Nanobody designs against bacterial glycine cleavage system H protein

The binder covered a patch of helices and loops on the bacterial glycine cleavage system H protein, where many acidic side chains lay among exposed leucines, tyrosines and a lysine. Every contact and outcome below reflects how a structure prediction saw the interface, and none was measured in a laboratory.

Target sequence: MSENQYYYTTSHECFSLEGQTATVSITEYAVDQLGEITFVQLPEVGRELSKGESFGEIESVKTVSELYAPVSGKVVAINSELDAQPELVNDDSLKLGWMLKIELSQPDEVSQCMDQAAYQEYLDGLS

Starting nanobody, 113 residues: QVQLVESGGGLVQPGRSLRLSCAASGYEIEYGRSAWYRQAPGKQRELVASISGYNKIEYADSVKGRFTISRDNGKNTVYLQMNSLKPEDTAVYYCNVARRRYWGQGTQVTVSS

Predicted structure:
Amino acid sequence: MSENQYYYTTSHECFSLEGQTATVSITEYAVDQLGEITFVQLPEVGRELSKGESFGEIESVKTVSELYAPVSGKVVAINSELDAQPELVNDDSLKLGWMLKIELSQPDEVSQCMDQAAYQEYLDGLS
Amino acid sequence: QVQLVESGGGLVQPGRSLRLSCAASGYEIEYGRSAWYRQAPGKQRELVASISGYNKIEYADSVKGRFTISRDNGKNTVYLQMNSLKPEDTAVYYCNVARRRYWGQGTQVTVSS
């Protein structure tokens, strides 16, 4: 059983925490809106990000969208498998399709993000 | 390692019901897409029903109103309730997670007099 809790943004990024490290993905909803993913541009390890800052881009057969940092911190890892296999984002956006890991610099920002129930209510209001 | 174990198939008469179960390990069904596919003899494997991690549900036209997909996140198990079964529902039913990436071995459903 997973005991991880996920946190979400209105731009459809999400993350789980292990200690002070956030593993960042996009939500399955975002993937469904984008369609078939063809390219993911990720930042270099070591980049400092501010919450809300664009960290990269995601390209699908339909469109290109920016990816936004859900929390502030330093990029400590990226999923290099997405270079050759961007479809991992389609297959399993939260696990196989993880994008980057951020070492938090502002831990109180986590409470500003939605939990899963709040995100579901947000999605329900978009239809 | 992801493993999917289907159960609940069998031989039933037309008009009867079956409930298929797919117990997953190594994959958290709460946060991803789960689906049931089927393959009848001589036909291509086709989507029967899917449920996304954000609870969007889709059904093939041929099963709408008769089949219901659901999941129990606590048991990490996805279900297919199949009501009003017809001979054309005869097929091997496959559990699938992570959008065609992980598959069960299949369970036979046979609807015959």

Numbering is sequential along each chain and follows no antibody scheme. In the starting CDR1, binder E28 formed a salt bridge with target K95, and Y31 lay against target Y6, L94 and Q116. In CDR2, the G53 backbone hydrogen-bonded to the target's own E28, while Y54 rested on target E28, Y29, D32 and L123 and hydrogen-bonded to D32. In CDR3, R99 met target N90 and D91, R101 formed a salt bridge with target D91, and R101 and Y102 leaned on target L96. Every swap was made in the binder and judged against the parent, meaning the best design so far, initially the starting nanobody.

Design 1. A98K, in CDR3, was predicted to diminish binding greatly. The alanine had only grazed target D91 and D92, and with lysine the nanobody could not be placed reliably on the target. A positive charge might seem suited to these aspartates, but the long side chain may have lacked room.

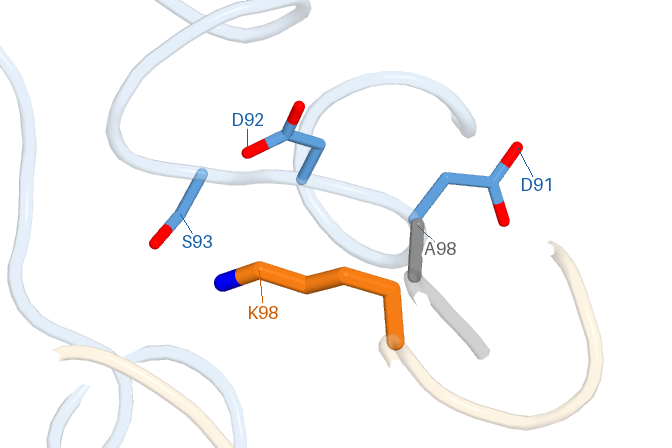
A98K is shown with target D91, D92 and S93, with the old side chain in gray, the new one in orange and target residues in blue. These views use one predicted model apiece and draw its polar contacts as dashes; the description keeps to bonds found in a majority of the models.

Design 2. R33H in CDR1 and A98S in CDR3 together came out far behind in the prediction. Binder R33 had been in marginal contact with target E28, as had A98 with target D91 and D92. No dependable binding arrangement emerged. Giving up a positive charge near an acidic surface could have hurt, but the effects of the two swaps could not be separated.

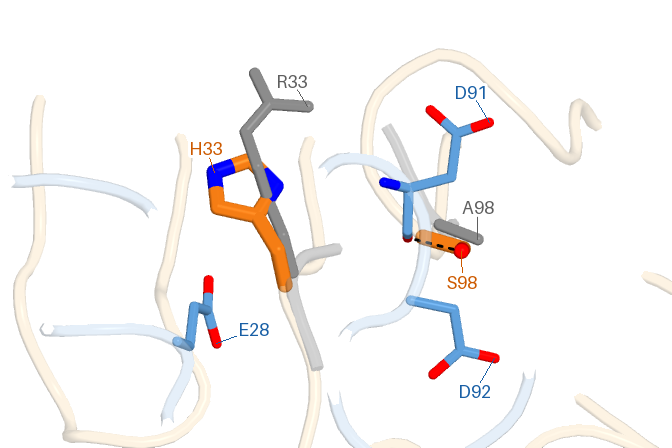
A98S and R33H are shown with target E28, D91 and D92.

Design 3. Combining Y54F in CDR2 with A98G in CDR3 gave a much poorer predicted binder. Phenylalanine lacked the hydroxyl available for a hydrogen bond to target D32, and glycine removed the methyl group beside target D91 and D92, perhaps also loosening the loop. The modelled complex was too uncertain to show new contacts, and this design alone could not apportion the loss.

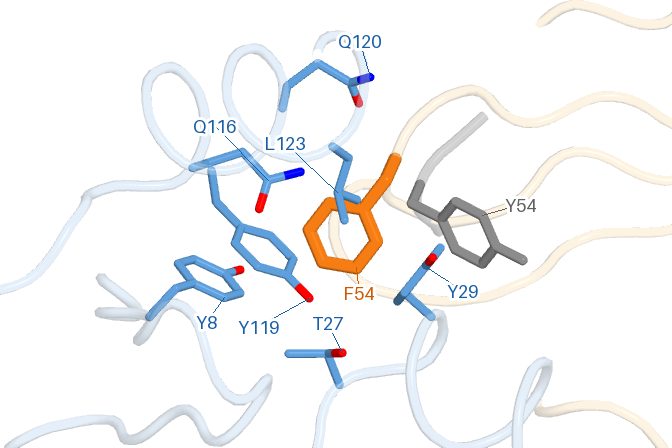
Y54F is shown with target residues including Y29, Q120 and L123.

Design 4. G53R, in CDR2, was predicted to be strongly deleterious. Glycine had brought its backbone close enough to hydrogen-bond to target E28, whereas the arginine variant found no convincing position. Arginine can pair with glutamate, but so close an approach probably left too little space for it.

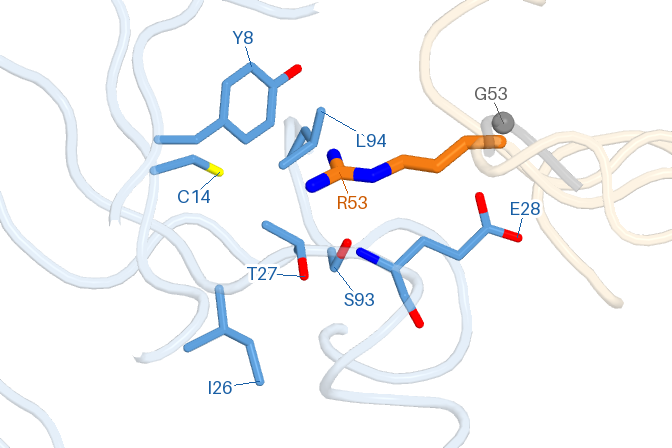
G53R, laid onto the parent's pose, is shown with target Y8, T27, E28 and L94.

Design 5. G53R in CDR2, this time with Y102D in CDR3, also fell far behind the parent in the prediction. Besides altering the residue bonded to target E28, it replaced an aromatic ring on target L96 with a carboxylate, an unlikely partner for leucine. The placement was again unreliable. Because G53R had caused a large loss alone, little could be learned about binder position 102.

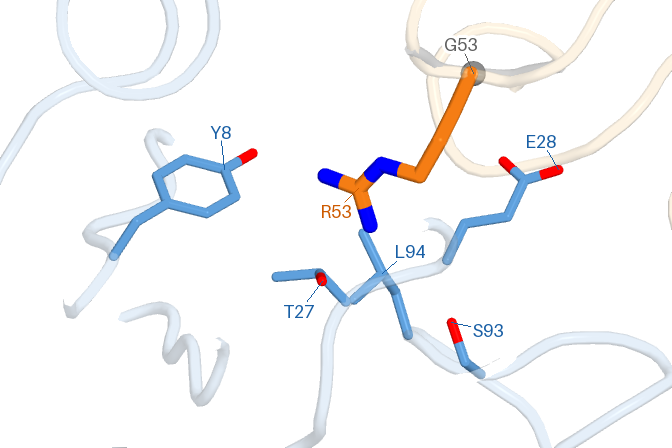
G53R is overlaid on the parent's pose near target Y8, T27, E28, S93 and L94.

Design 6. Y54F alone, in CDR2, was predicted to diminish binding sharply. Tyrosine had lain across target E28, Y29, D32 and L123, and although phenylalanine kept the ring, no trustworthy interface remained. The only chemical difference was the hydroxyl, which suggested that its hydrogen bond to target D32 helped anchor the loop. This swap could also have accounted for the outcome of design 3.

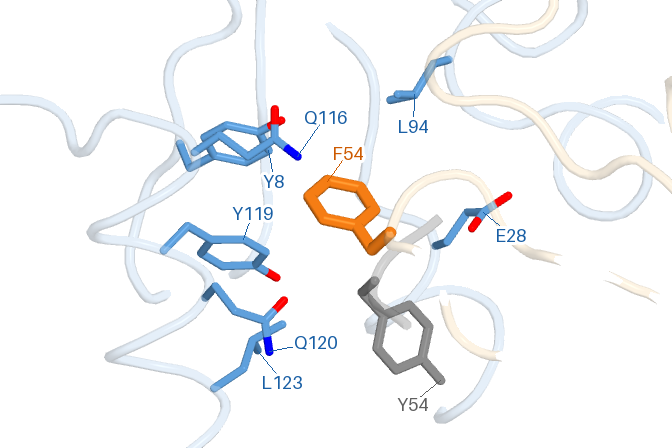
Y54F appears with target residues including E28, Y119, Q120 and L123.

Design 7. G53S, in CDR2, was predicted to boost binding greatly. Serine kept the backbone hydrogen bond to target E28 and also reached that glutamate with its side chain. Elsewhere, binder Y54 gained a backbone hydrogen bond to target Q120, and R99 gained a salt bridge with target D32 and a hydrogen bond to the backbone of target N90, while Y102 left target L96. A small hydroxyl-bearing residue apparently suited the tight space beside the carboxylate. This design became the parent.

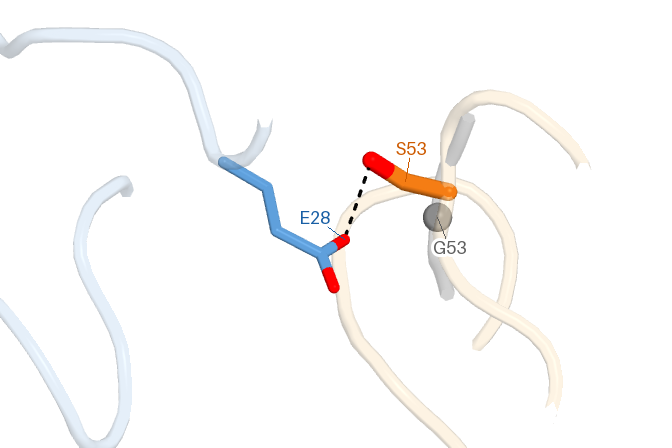
G53S is shown beside target E28.

Design 8. E28D, in the binder's CDR1, was predicted to be roughly neutral. The glutamate had formed a salt bridge with target K95 and lain against target S2, hydrogen-bonding to its side chain and backbone. The shorter aspartate merely brushed target N4. Those lost contacts therefore seemed to contribute little, perhaps because they involved the target's N-terminal end and a flexible lysine. Design 7 remained the parent.

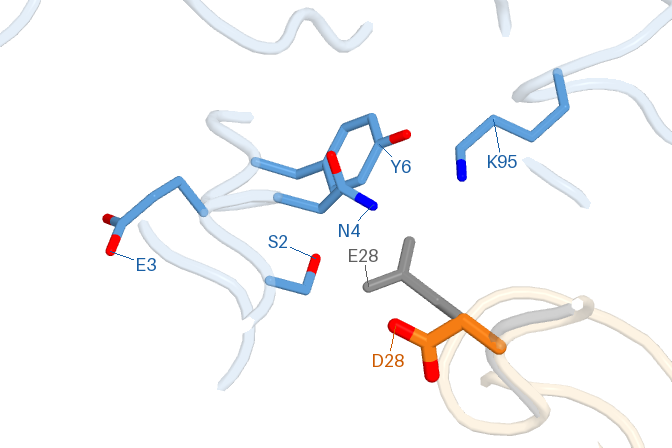
Binder E28D is shown with target S2, E3, N4, Y6 and K95.

Design 9. S53A, in CDR2, made a poorer predicted binder. Alanine preserved the backbone hydrogen bond to target E28 but could not form one through its side chain. Taken with design 7, this pointed to the hydroxyl as a source of serine's advantage, and S53 was kept.

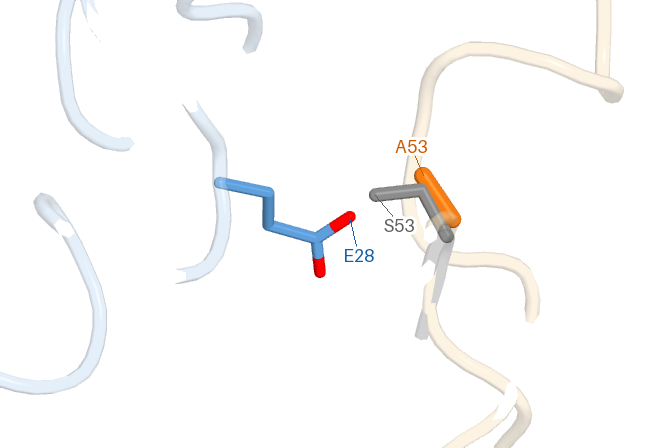
S53A is shown beside target E28.

Design 10. Y27L and R33L, both in CDR1, were together predicted to be highly deleterious. In the parent, Y27 had just reached target D92, and R33 had just reached target E28. With both leucines, the nanobody had no well-defined placement. Hydrocarbon side chains offer carboxylates neither hydrogen bonds nor countercharge, but such faint original contacts did not explain the size of the loss.

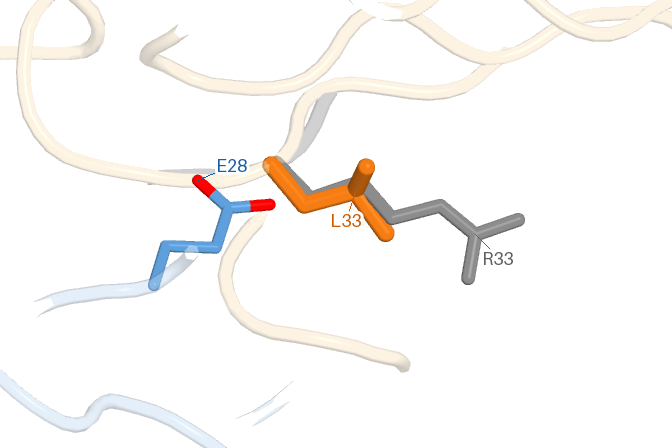
R33L is shown with target E28.

Design 11. Y31N, in CDR1, came out behind in the prediction. Tyrosine had spanned target Y6, L94 and Q116, whereas asparagine reached only L94. Binder R33 gained a backbone hydrogen bond to target E28, and binder E28 lost its salt bridge with target K95. A small polar amide probably covered this largely hydrophobic spot less well than the ring had.

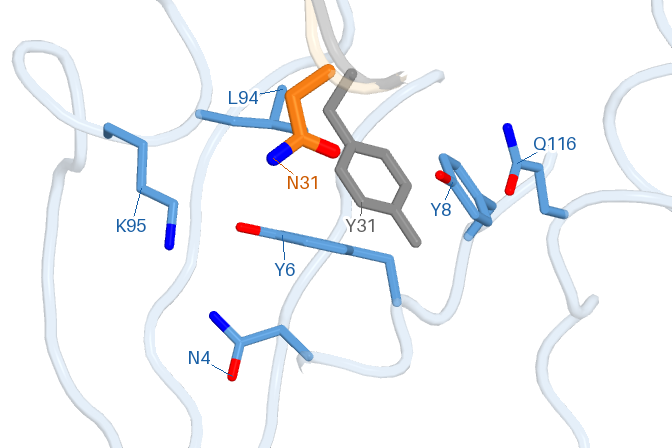
Y31N is shown with target residues including Y6, L94, K95 and Q116.

Design 12. With G32Y in CDR1, the nanobody was a far poorer predicted binder. Glycine had scarcely met target E28, while tyrosine settled against target L94 and K95. Binder E30 and R33 gained backbone hydrogen bonds to target Q116 and E28, respectively, and the salt bridge from binder E28 to target K95 disappeared. These contacts did not readily explain the outcome, though accommodating a bulky ring may have strained the loop.

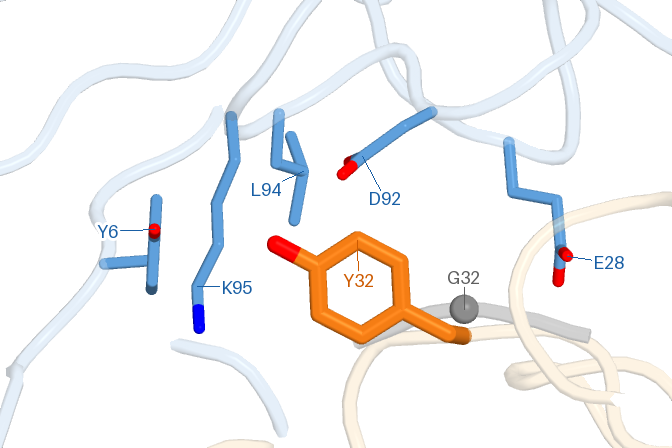
G32Y is shown with target Y6, E28, D92, L94 and K95.

Design 13. Y31L and G32N, neighbors in CDR1, came out ahead in the prediction. Leucine kept contact with target Y6 and L94 but gave up Q116. Where glycine had only skimmed target E28, asparagine hydrogen-bonded to target D92 and the backbone of target D91. Binder Y27 also gained a hydrogen bond to target D92 and packing against D92 and K95. The pair plausibly preserved hydrophobic cover while adding polar contacts, although neither swap was tested alone. This design, still carrying S53, became the parent.

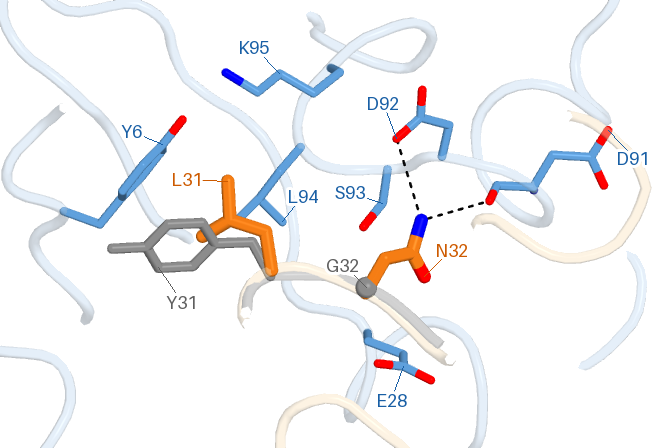
Y31L and G32N are shown with target residues including Y6, D91, D92 and L94.

Design 14. S52E with Y54N, both in CDR2, was predicted to diminish binding severely. Binder S52 had sat at the edge of target E28, so glutamate there risked charge repulsion. Asparagine removed the tyrosine that had covered target E28, Y29, D32 and L123 and bonded to D32. The prediction settled on no credible complex, and either swap could have been responsible.

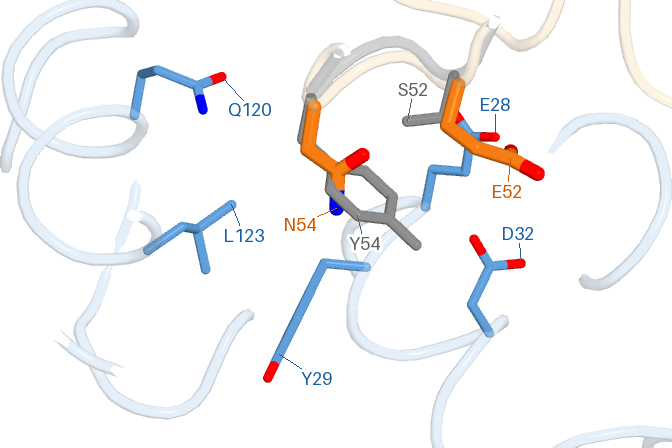
Y54N and S52E, laid onto the parent's pose, are shown with target E28, Y29, D32, Q120 and L123.

Design 15. Y54T, in CDR2, left the design far behind in the prediction. Its position on the target was too uncertain for contacts to be assigned. Threonine had a hydroxyl but was probably too short to reach target D32 or cover target Y29 and L123 as tyrosine had. Together with Y54F, this suggested that the site needed both the ring and the hydroxyl at its tip.

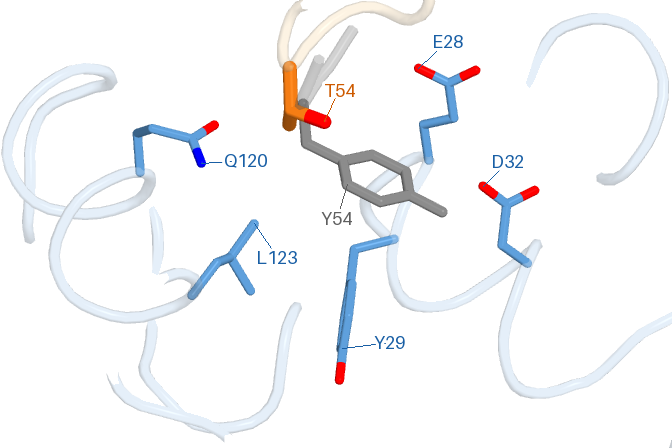
Y54T is shown with target E28, Y29, D32, Q120 and L123.

Design 16. The CDR2 swaps S53D and N55R produced a much poorer predicted binder. Aspartate kept the backbone hydrogen bond to target E28 but replaced serine's side-chain bond with a negative charge pressed against that glutamate. Arginine lay against target Q120, which N55 had hardly reached, and binder E28 lost its salt bridge with target K95. Repulsion at binder position 53 seemed the likeliest cause, though it was not isolated.

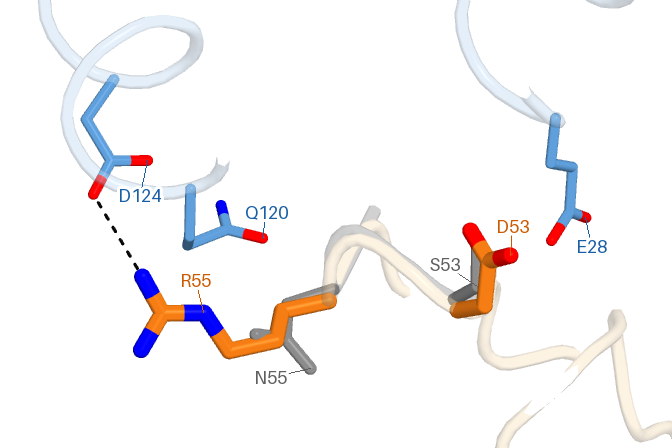
S53D and N55R are shown with target E28, Q120 and D124.

Design 17. E28M in CDR1 and S53I in CDR2 were jointly predicted to be very deleterious. Binder E28 had touched target E3 and paired with target K95, while S53 had hydrogen-bonded to target E28. The variant could not be positioned with confidence. Designs 8 and 9 cast more suspicion on the bulky, nonpolar isoleucine, without clearing the methionine.

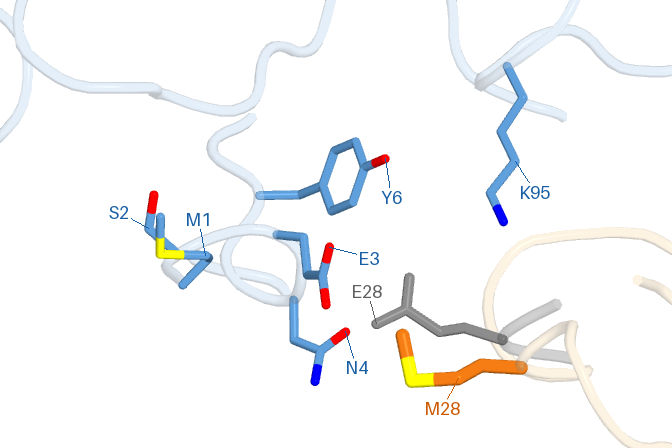
Binder E28M is shown with target residues including S2, E3, N4 and K95.

Design 18. N32H in CDR1 with N55E in CDR2 came out far behind in the prediction. Histidine exchanged asparagine's hydrogen bonds to target D91 and D92 for bonds to target S93 and the backbones of S93 and L94, and it rested against D92 and L94. Binder position 55 still only grazed target Q120, and binder E28 lost its salt bridge with target K95. The contacts gave no clear explanation, although a ring at position 32 or extra negative charge near an acidic target might have been costly.

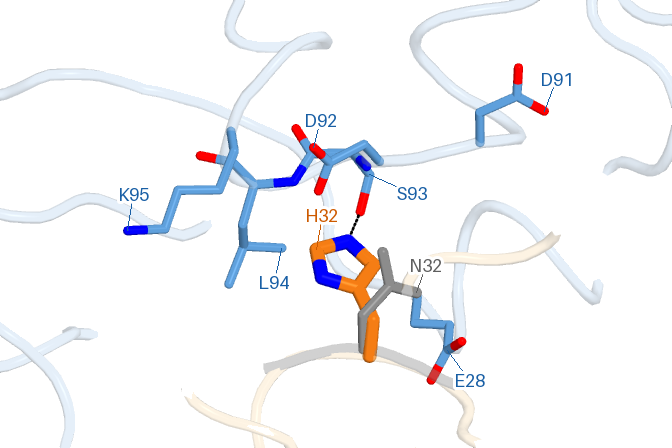
N32H is shown with target residues including D91, D92, S93 and L94.

Design 19. S52D, in CDR2, was predicted to diminish binding greatly. Serine had made only slight contact with target E28, and the aspartate variant had no reliable bound arrangement. Repulsion between neighboring carboxylates was a reasonable inference, consistent with the outcome of design 14, which carried S52E. The parent was retained.

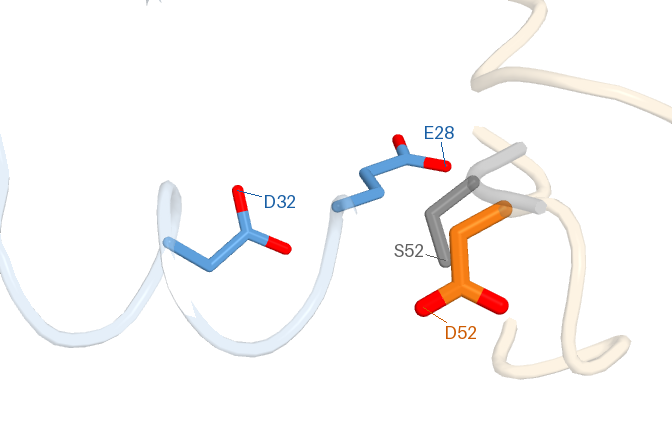
S52D is shown with target E28 and D32.

The best design overall was design 13, which carried G53S, Y31L and G32N. It was a far better predicted binder than the starting nanobody, and its interface was modelled with confidence.

Final sequence: QVQLVESGGGLVQPGRSLRLSCAASGYEIELNRSAWYRQAPGKQRELVASISSYNKIEYADSVKGRFTISRDNGKNTVYLQMNSLKPEDTAVYYCNVARRRYWGQGTQVTVSS

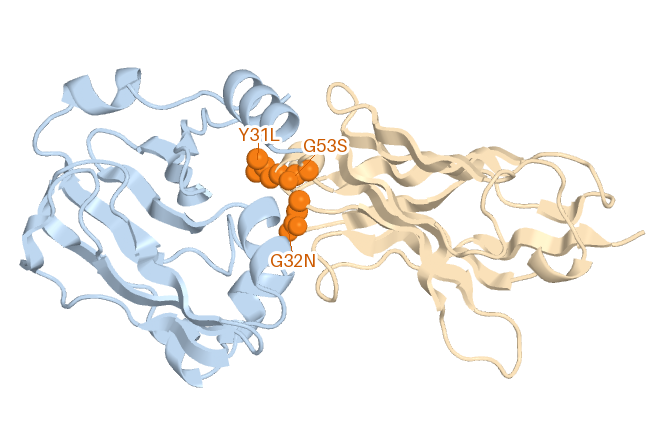
The whole final complex is shown with the target in pale blue, the binder in pale orange and the side chains that differ from the start as orange spheres.

Against this target, the predictions favored a CDR2 that offered hydroxyls to the acidic helix bearing target E28 and D32. That meant serine at binder position 53, small and able to bond to target E28, and tyrosine at 54, with its ring on target Y29 and L123 and its hydroxyl at target D32. In CDR1 they favored a hydrophobic residue at 31 over target Y6 and L94, with the best result from leucine paired with asparagine at 32, which joined binder Y27 in bonding to target D92. In CDR3, the final model had a compact A98 against target D92 and salt bridges from R99 to target D32 and from R100 and R101 to target D91, although these arginines were never varied.

The predictions disfavored acidic residues near target E28, most clearly at binder position 52, as well as long basic side chains at 53 or 98, a small polar residue at 31, a bulky ring at 32, and every replacement tried for Y54. Binder R33 was changed only alongside other swaps, each time with a large loss, so keeping it would be the cautious choice. The salt bridge from binder E28 to target K95 appeared dispensable. Overall, the predictions favored small hydrogen-bond donors fitted closely to the target's carboxylates, with the neighboring hydrophobic contacts preserved.